Scientist: The target is a YdhG-like domain-containing protein: MVGKLDSLTFAKKINMRKENFFQPTTSMPTTVDEYLATLPGDVRDALEKLRRTIKSIVPGAEERIAYRIPIFRLERDLVGFSAQRNPQKRLCSFYTMSPPLVKAMKKDLQNYRVSGATIHFIPEKPLPAALVKKIVRARVKELSVKARKYKS

The starting minibinder is: MEEFLSREEQIRKLLRMNITPDSPEDLFYRFEFLLEILHDQGLVDPREFAKVFMEEFGLDAEERREFRRFMKRNAPEDYDEYLEFFD

Predicted structure:
């Protein structure tokens, strides 16, 4: 009757507060393809579309998993995206990583849900490709100006 | 000795592996971005993250003032409680 694995609890989380006692020990995806494969079909398709649009502007950018989410990187982190932890909410996030950019694009973003530097959307109302491209191009420009200043 | 790191040590390792700041403004953008992601994922407590973040980067007084200015201008009002870690 007994005999169960409790890897969830002894994943060295027993030392944490009560809210961490039952956090499952999950194998995190190590590639963007693996990450997307974990998502419900409609959320996956929406994020794949976003991914393709970003790649079209920055084909040389590295795609990687960092901070448990997909990140595009050109020497430094450029943009990222994720699905909400609770897949039933079907909420997607596009991380611009630039509060000033979002503020400067207030008019372009007035009909979208924005938190800080993050733009939220659901699969039924994806971000328009033109908007995504504008954001990615602006981020590339921001990073190239700052990289010149900090180093040689 | 085991490989189980305290939450602070895990945050420091993540910061060291992924962040090479080139200005206080860049550091502020990374702070806001990481806090949003990690807190939404349930991985960090915001106050603990802010404390560890500021400890990992050695900013001079002018850089810290610039960081606070960017945070006040660009962060939601709820970030005011973290300002004590930017001194």
């Amino acid at each position: 009757m007994v005999g169960k694995l409790d890897s969830l609890t002894f994943a060295k989380k027993i030392n944490m507060r009560k809210e961490n006692f039952f956090q499952p020990t999950t194998s995190m995806p190590t590639t963007v393809d693996e990450y997307l494969a974990t998502l419900p079909g409609d959320v996956r398709d929406a994020l794949e579309k976003l991914r393709r649009t970003i790649k079209s502007i920055v084909p040389g950018a590295e795609e990687r998993i960092a901070y448990r989410i997909p990140i595009f990187r050109l020497e430094r982190d450029l943009v990222g995206f994720s699905a909400q932890r609770n897949p039933q909410k079907r909420l997607c996030s596009f991380y611009t990583m630039s509060p000033p950019l979002v503020k400067a694009m207030k008019k372009d973003l007035q009909n979208y849900r924005v938190s800080g530097a993050t733009i939220h959307f659901i699969p039924e109302k994806p971000l328009p490709a033109a908007l995504v491209k504008k954001i990615v191009r602006a981020r590339v420009k921001e990073l190239s100006v700052k990289a010149r200043k900090y180093k040689s | 000795m085991e490989e189980f790191l305290s939450r602070e040590e895990q945050i420091r390792k993540l910061l060291r592996m992924n962040i090479t700041p080139d200005s206080p403004e860049d550091l502020f953008y990374r702070f806001e971005f990481l806090l949003e992601i990690l807190h939404d994922q349930g991985l960090v407590d915001p106050r603990e993250f802010a404390k560890v973040f500021m400890e990992e980067f050695g900013l001079d007084a002018e850089e810290r003032r610039e960081f606070r200015r960017f945070m006040k201008r660009n962060a939601p009002e709820d970030y005011d409680e973290y300002l004590e870690f930017f001194d």

All structures and outcomes here are computed predictions, untested by experiment.

Is binding lost with E3R and D40Y? The binder's loop residue E3 has no stable contact, and D40 in helix 2 grazes target Q84.

Colleague: Yes, predicted binding declines, and no reliable pose emerges to explain why. The starting design remains the current lead.

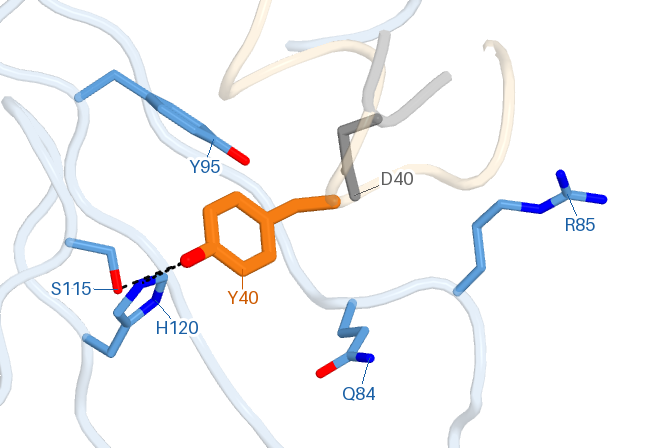
D40Y near target Q84, R85 and Y95, with the old side chain gray, the new one orange and target residues blue. Dashes in these pictures mark polar contacts in a single prediction; the description keeps to bonds found in a majority of the models.

Scientist: Do R30Q and D40E favour or disfavour binding? In helix 2, R30 pairs with target D77 but sits near the positive R76, while D40 grazes Q84.

Colleague: They favour predicted binding and are kept. Q30 only brushes target R76, while E40 hydrogen-bonds to target S93 and Y95. Less repulsion and a longer-reaching acid may both help.

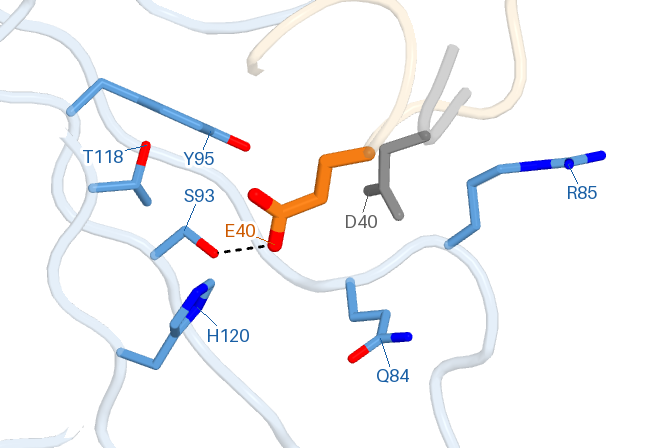
D40E with target S93, Y95 and H120.

Scientist: Good or bad for binding: L34V? This helix 2 leucine rests against target Y67.

Colleague: Good, by prediction, so it stays. Valine keeps that contact, and binder L14 joins it as the pose shifts. A smaller side chain may let both helices settle around the tyrosine.

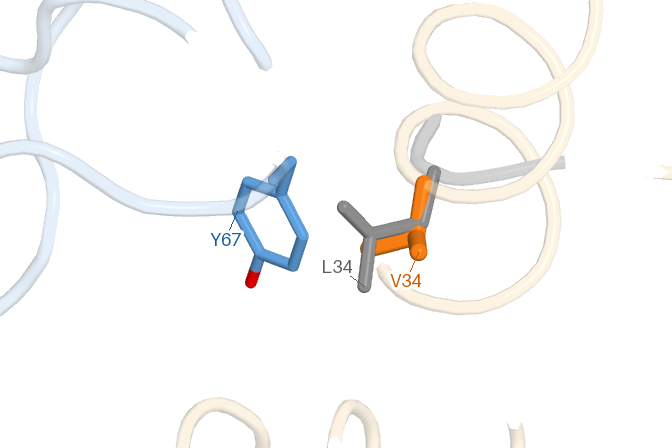
L34V beside target Y67, with the old binder laid onto the new pose.

Scientist: Estimate whether N74Y with D80E improves, impairs or maintains binding. N74 in helix 4 brushes target K103, and D80 in helix 5 has no regular partner.

Colleague: It likely improves modelled binding, and both carry forward. The pose moves, but neither new residue holds a contact, so the reason is unclear.

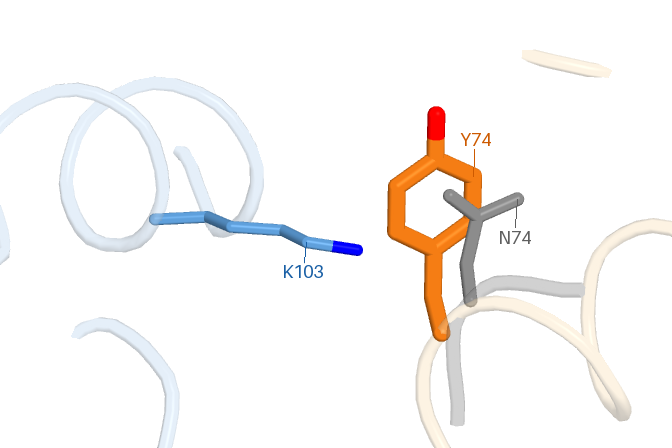
N74Y near target K103, with the old binder laid onto the new pose.

Scientist: What are E2N, in the opening loop, and R73E, in helix 4, likely to do? Neither old residue steadily touches the target.

Colleague: They are expected to enhance binding, making this the current lead. N2 stays free, while E73 forms a backbone hydrogen bond with target K103. Binder Q10 also gains packing with target F21, and binder E25 a bond to Y150. An acid may suit the nearby lysine better, though neither swap is tested alone.

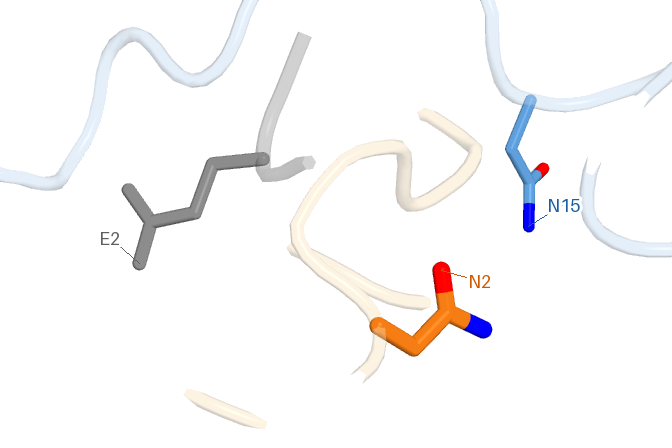
E2N near target N15, with the old binder laid onto the new pose.

Scientist: Judge the K13R, V34Y design: does binding drop? K13 in helix 1 has no stable contact, and V34 leans on target Y67.

Colleague: Yes, predicted binding drops sharply. Y34 still meets Y67, but R13 nears target K18 and the contacts with target Y150 go. Repulsion or extra bulk could be responsible.

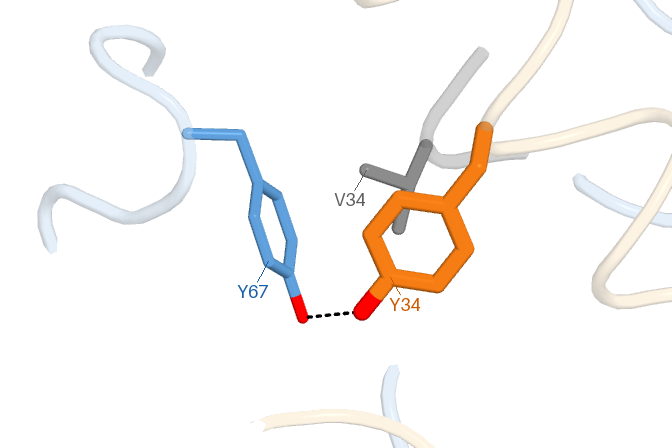
V34Y beside target Y67.

Scientist: Is binding lost with N18K and Y29S? N18 in helix 1 touches target Y67. Y29 in helix 2 lies against target S98 and P100 and hydrogen-bonds to E142.

Colleague: Yes, computed binding declines steeply. K18 keeps Y67 but approaches the target's positive R64, and S29 only skims target P99 and P100. Both like charges and the missing ring plausibly hurt.

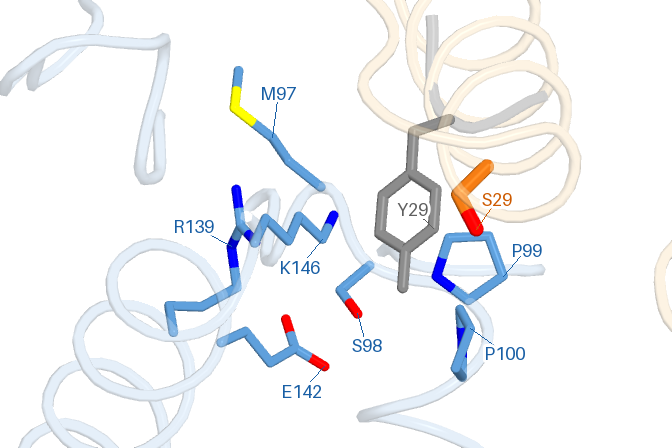
Y29S with target S98, P99, P100 and E142.

Scientist: Comment on whether N18K with V34Y favours or disfavours binding. Both old residues contact target Y67.

Colleague: It strongly disfavours predicted binding. Both replacements still touch Y67, and Y34 even hydrogen-bonds to it, so the contacts don't explain the loss.

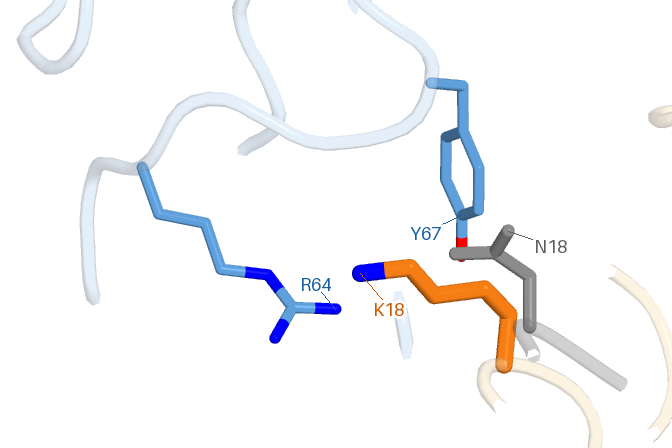
N18K with target R64 and Y67.

Scientist: Good or bad: D26G with V34Y? D26 in helix 2 lightly touches target R76, and V34 sits against Y67.

Colleague: Very bad for modelled binding. G26 has no partner, Y34 adds a hydrogen bond to target D77, and binder Y29 loses target E142. Glycine may loosen the helix, or tyrosine may displace it.

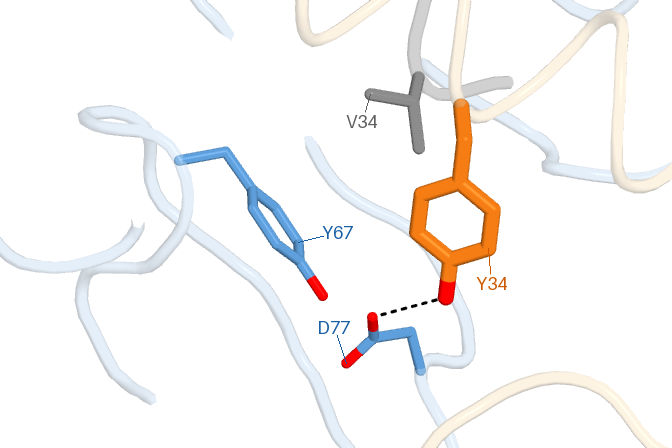
V34Y with target Y67 and D77.

Scientist: Estimate the effect of T20P alone. This loop threonine just reaches target R76.

Colleague: It likely impairs binding, by a large predicted margin. P20 holds no contact. Binder N18 and I19 gain interactions with target Y67 and R73, but binder E25 loses Y150. Proline may reshape the loop leading into helix 2.

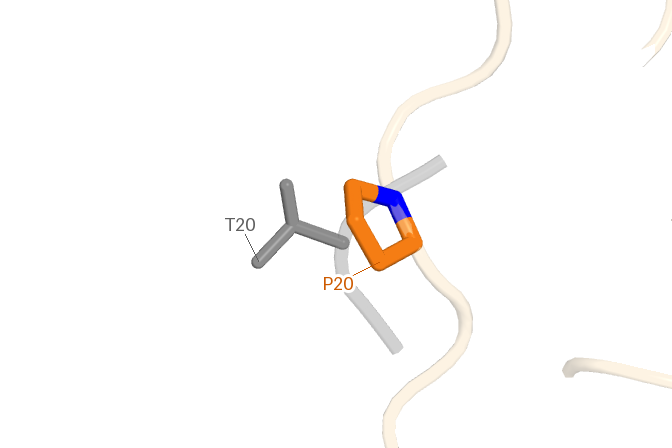
T20P, with no target residue close enough to draw.

Scientist: What are Q10T, E25Y and E73A likely to do? Q10 in helix 1 nestles against target N20, F21 and F22, bonding to that loop's backbone. E25 in helix 2 bonds to target Y150, and E73 to K103.

Colleague: They are expected to diminish binding greatly. No trustworthy pose results, so I can only suspect that losing several polar contacts together is costly.

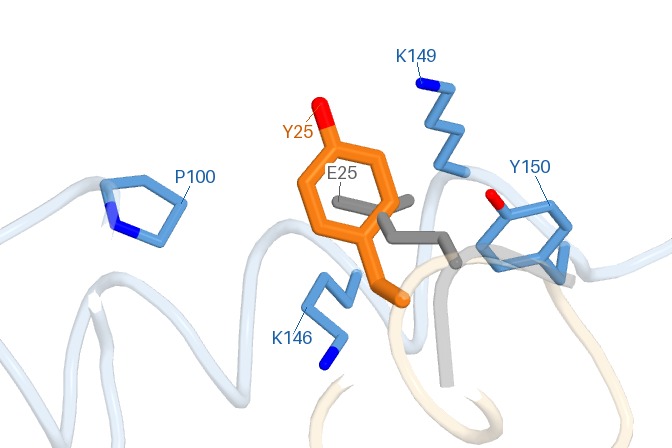
E25Y near target K146 and Y150, with the variant laid onto the earlier pose.

Scientist: Judge Q10I with F33I: does binding drop? Q10 holds that same target loop, and F33 in helix 2 contacts target Y67, I71, D77 and M97.

Colleague: Yes, it drops far in the prediction, and the binder's placement is uncertain. Isoleucine cannot make glutamine's side-chain hydrogen bonds, but either swap could be at fault.

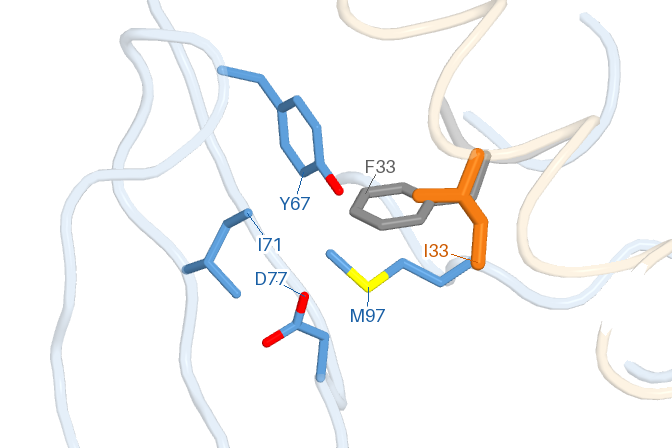
F33I among target Y67, I71, D77 and M97, with the variant laid onto the earlier pose.

Scientist: Is binding lost with L5F and E36L? Loop residue L5 grazes target K18, while E36 in helix 2 hydrogen-bonds to target T118 and the A117 backbone.

Colleague: Yes, predicted binding declines heavily. F5 finds no partner, and L36 rests against target S115 and T118 without those bonds. Greasy contact probably cannot replace them.

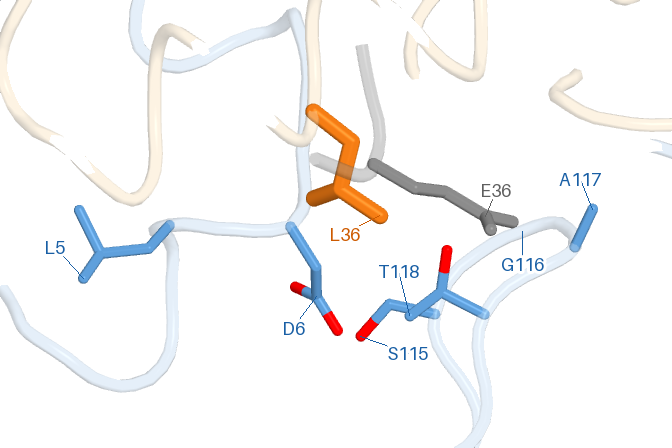
E36L with target S115, G116, A117 and T118.

Scientist: Do R7Y and Y29R favour or disfavour binding? R7 in helix 1 lies on target F21, and Y29 meets target S98, P100 and E142.

Colleague: They strongly disfavour computed binding. Y7 loses F21, and R29 lands near target R139 and K146, which probably repel it.

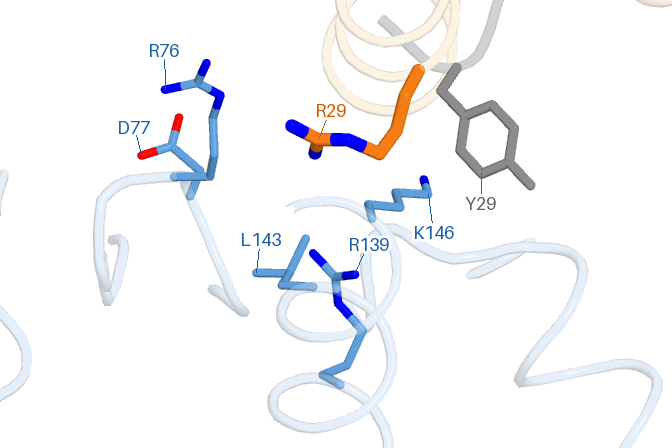
Y29R near target R139 and K146, with the old binder laid onto the new pose.

Scientist: Good or bad: V34I, L43S and E73R? V34 touches target Y67, loop residue L43 contacts target F21, F22 and R68, and E73 bonds to K103.

Colleague: Very bad, by prediction, so the current lead is still the design that added E2N and R73E. I34 keeps Y67, but S43 and R73 scarcely reach the target. Lost hydrophobic packing and a reversed charge are both plausible causes.

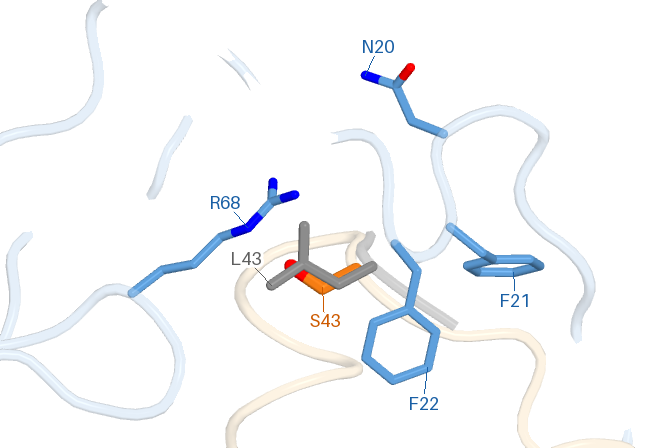
L43S near target F21, F22 and R68, with the old binder laid onto the new pose.

Scientist: Estimate whether M1F, E32L and F33S improve, impair or maintain binding. Terminal M1 is free, E32 in helix 2 touches target P99, and F33 contacts target Y67, I71, D77 and M97.

Colleague: They likely improve modelled binding, and this becomes the current lead. F1 stays free, L32 lies against P99, and S33 hydrogen-bonds to the M97 backbone. Binder D26 gains a salt bridge to target K146, although binder E25 loses Y150. Leucine may suit the nonpolar proline, and serine the available backbone, but the credit can't be divided.

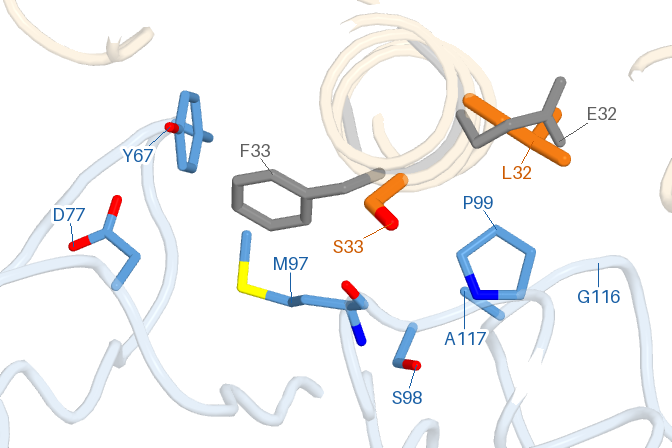
F33S and E32L with target Y67, M97 and P99.

Scientist: What are N18K, T20P and P24K likely to do? N18 now bonds to target R64 and touches Y67, T20 rests on target R76, and P24 in helix 2 has no stable contact.

Colleague: They are expected to diminish binding greatly, so none is kept. K18 nears the target's positive R73, P20 contacts target R76 and Y150, and K24 is free. Repulsion or a stiffened loop may outweigh the new contacts.

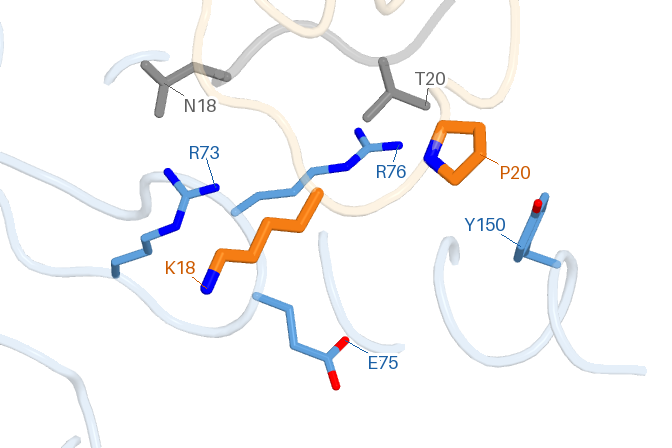
N18K and T20P near target R73, R76 and Y150, with the old binder laid onto the new pose.

Scientist: Which design is best overall?

Colleague: The one carrying M1F, E2N, R30Q, E32L, F33S, L34V, D40E, R73E, N74Y and D80E. Its interface is confidently modelled, and it is predicted to bind far better than the start: FNEFLSREEQIRKLLRMNITPDSPEDLFYQFLSVLEILHEQGLVDPREFAKVFMEEFGLDAEERREFRRFMKEYAPEDYEEYLEFFD

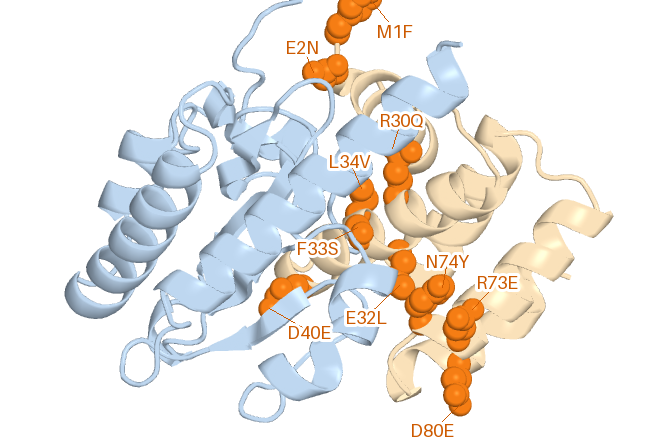
The final complex, with the target pale blue, the binder pale orange and changed side chains as orange spheres.

Scientist: What does this target want from a binder?

Colleague: The predictions favour nonpolar packing around target Y67, supplied by binder L14, V34, I37 and L38. Valine beats leucine at 34, the only gain traced to a single swap. Binder R7, Q10, I11 and L43 cover target F21 and F22, while binder Y29, L32 and Y74 gather around target P99.

They also favour polar groups along helix 2: a small serine at 33 for the target's M97 backbone, glutamate at 36 for G116 through T118, and glutamate at 40 for S93, Y95 and H120. The binder acids D22, D26 and E73 complement the target's R76, K146 and K103.

They disfavour proline at binder position 20. On the weaker evidence of combined swaps, they also argue against positive charges at 18, 29 and 73, tyrosine at 34 or 40, and giving up the hydrogen bonds of Q10 and E36 or the packing of L43.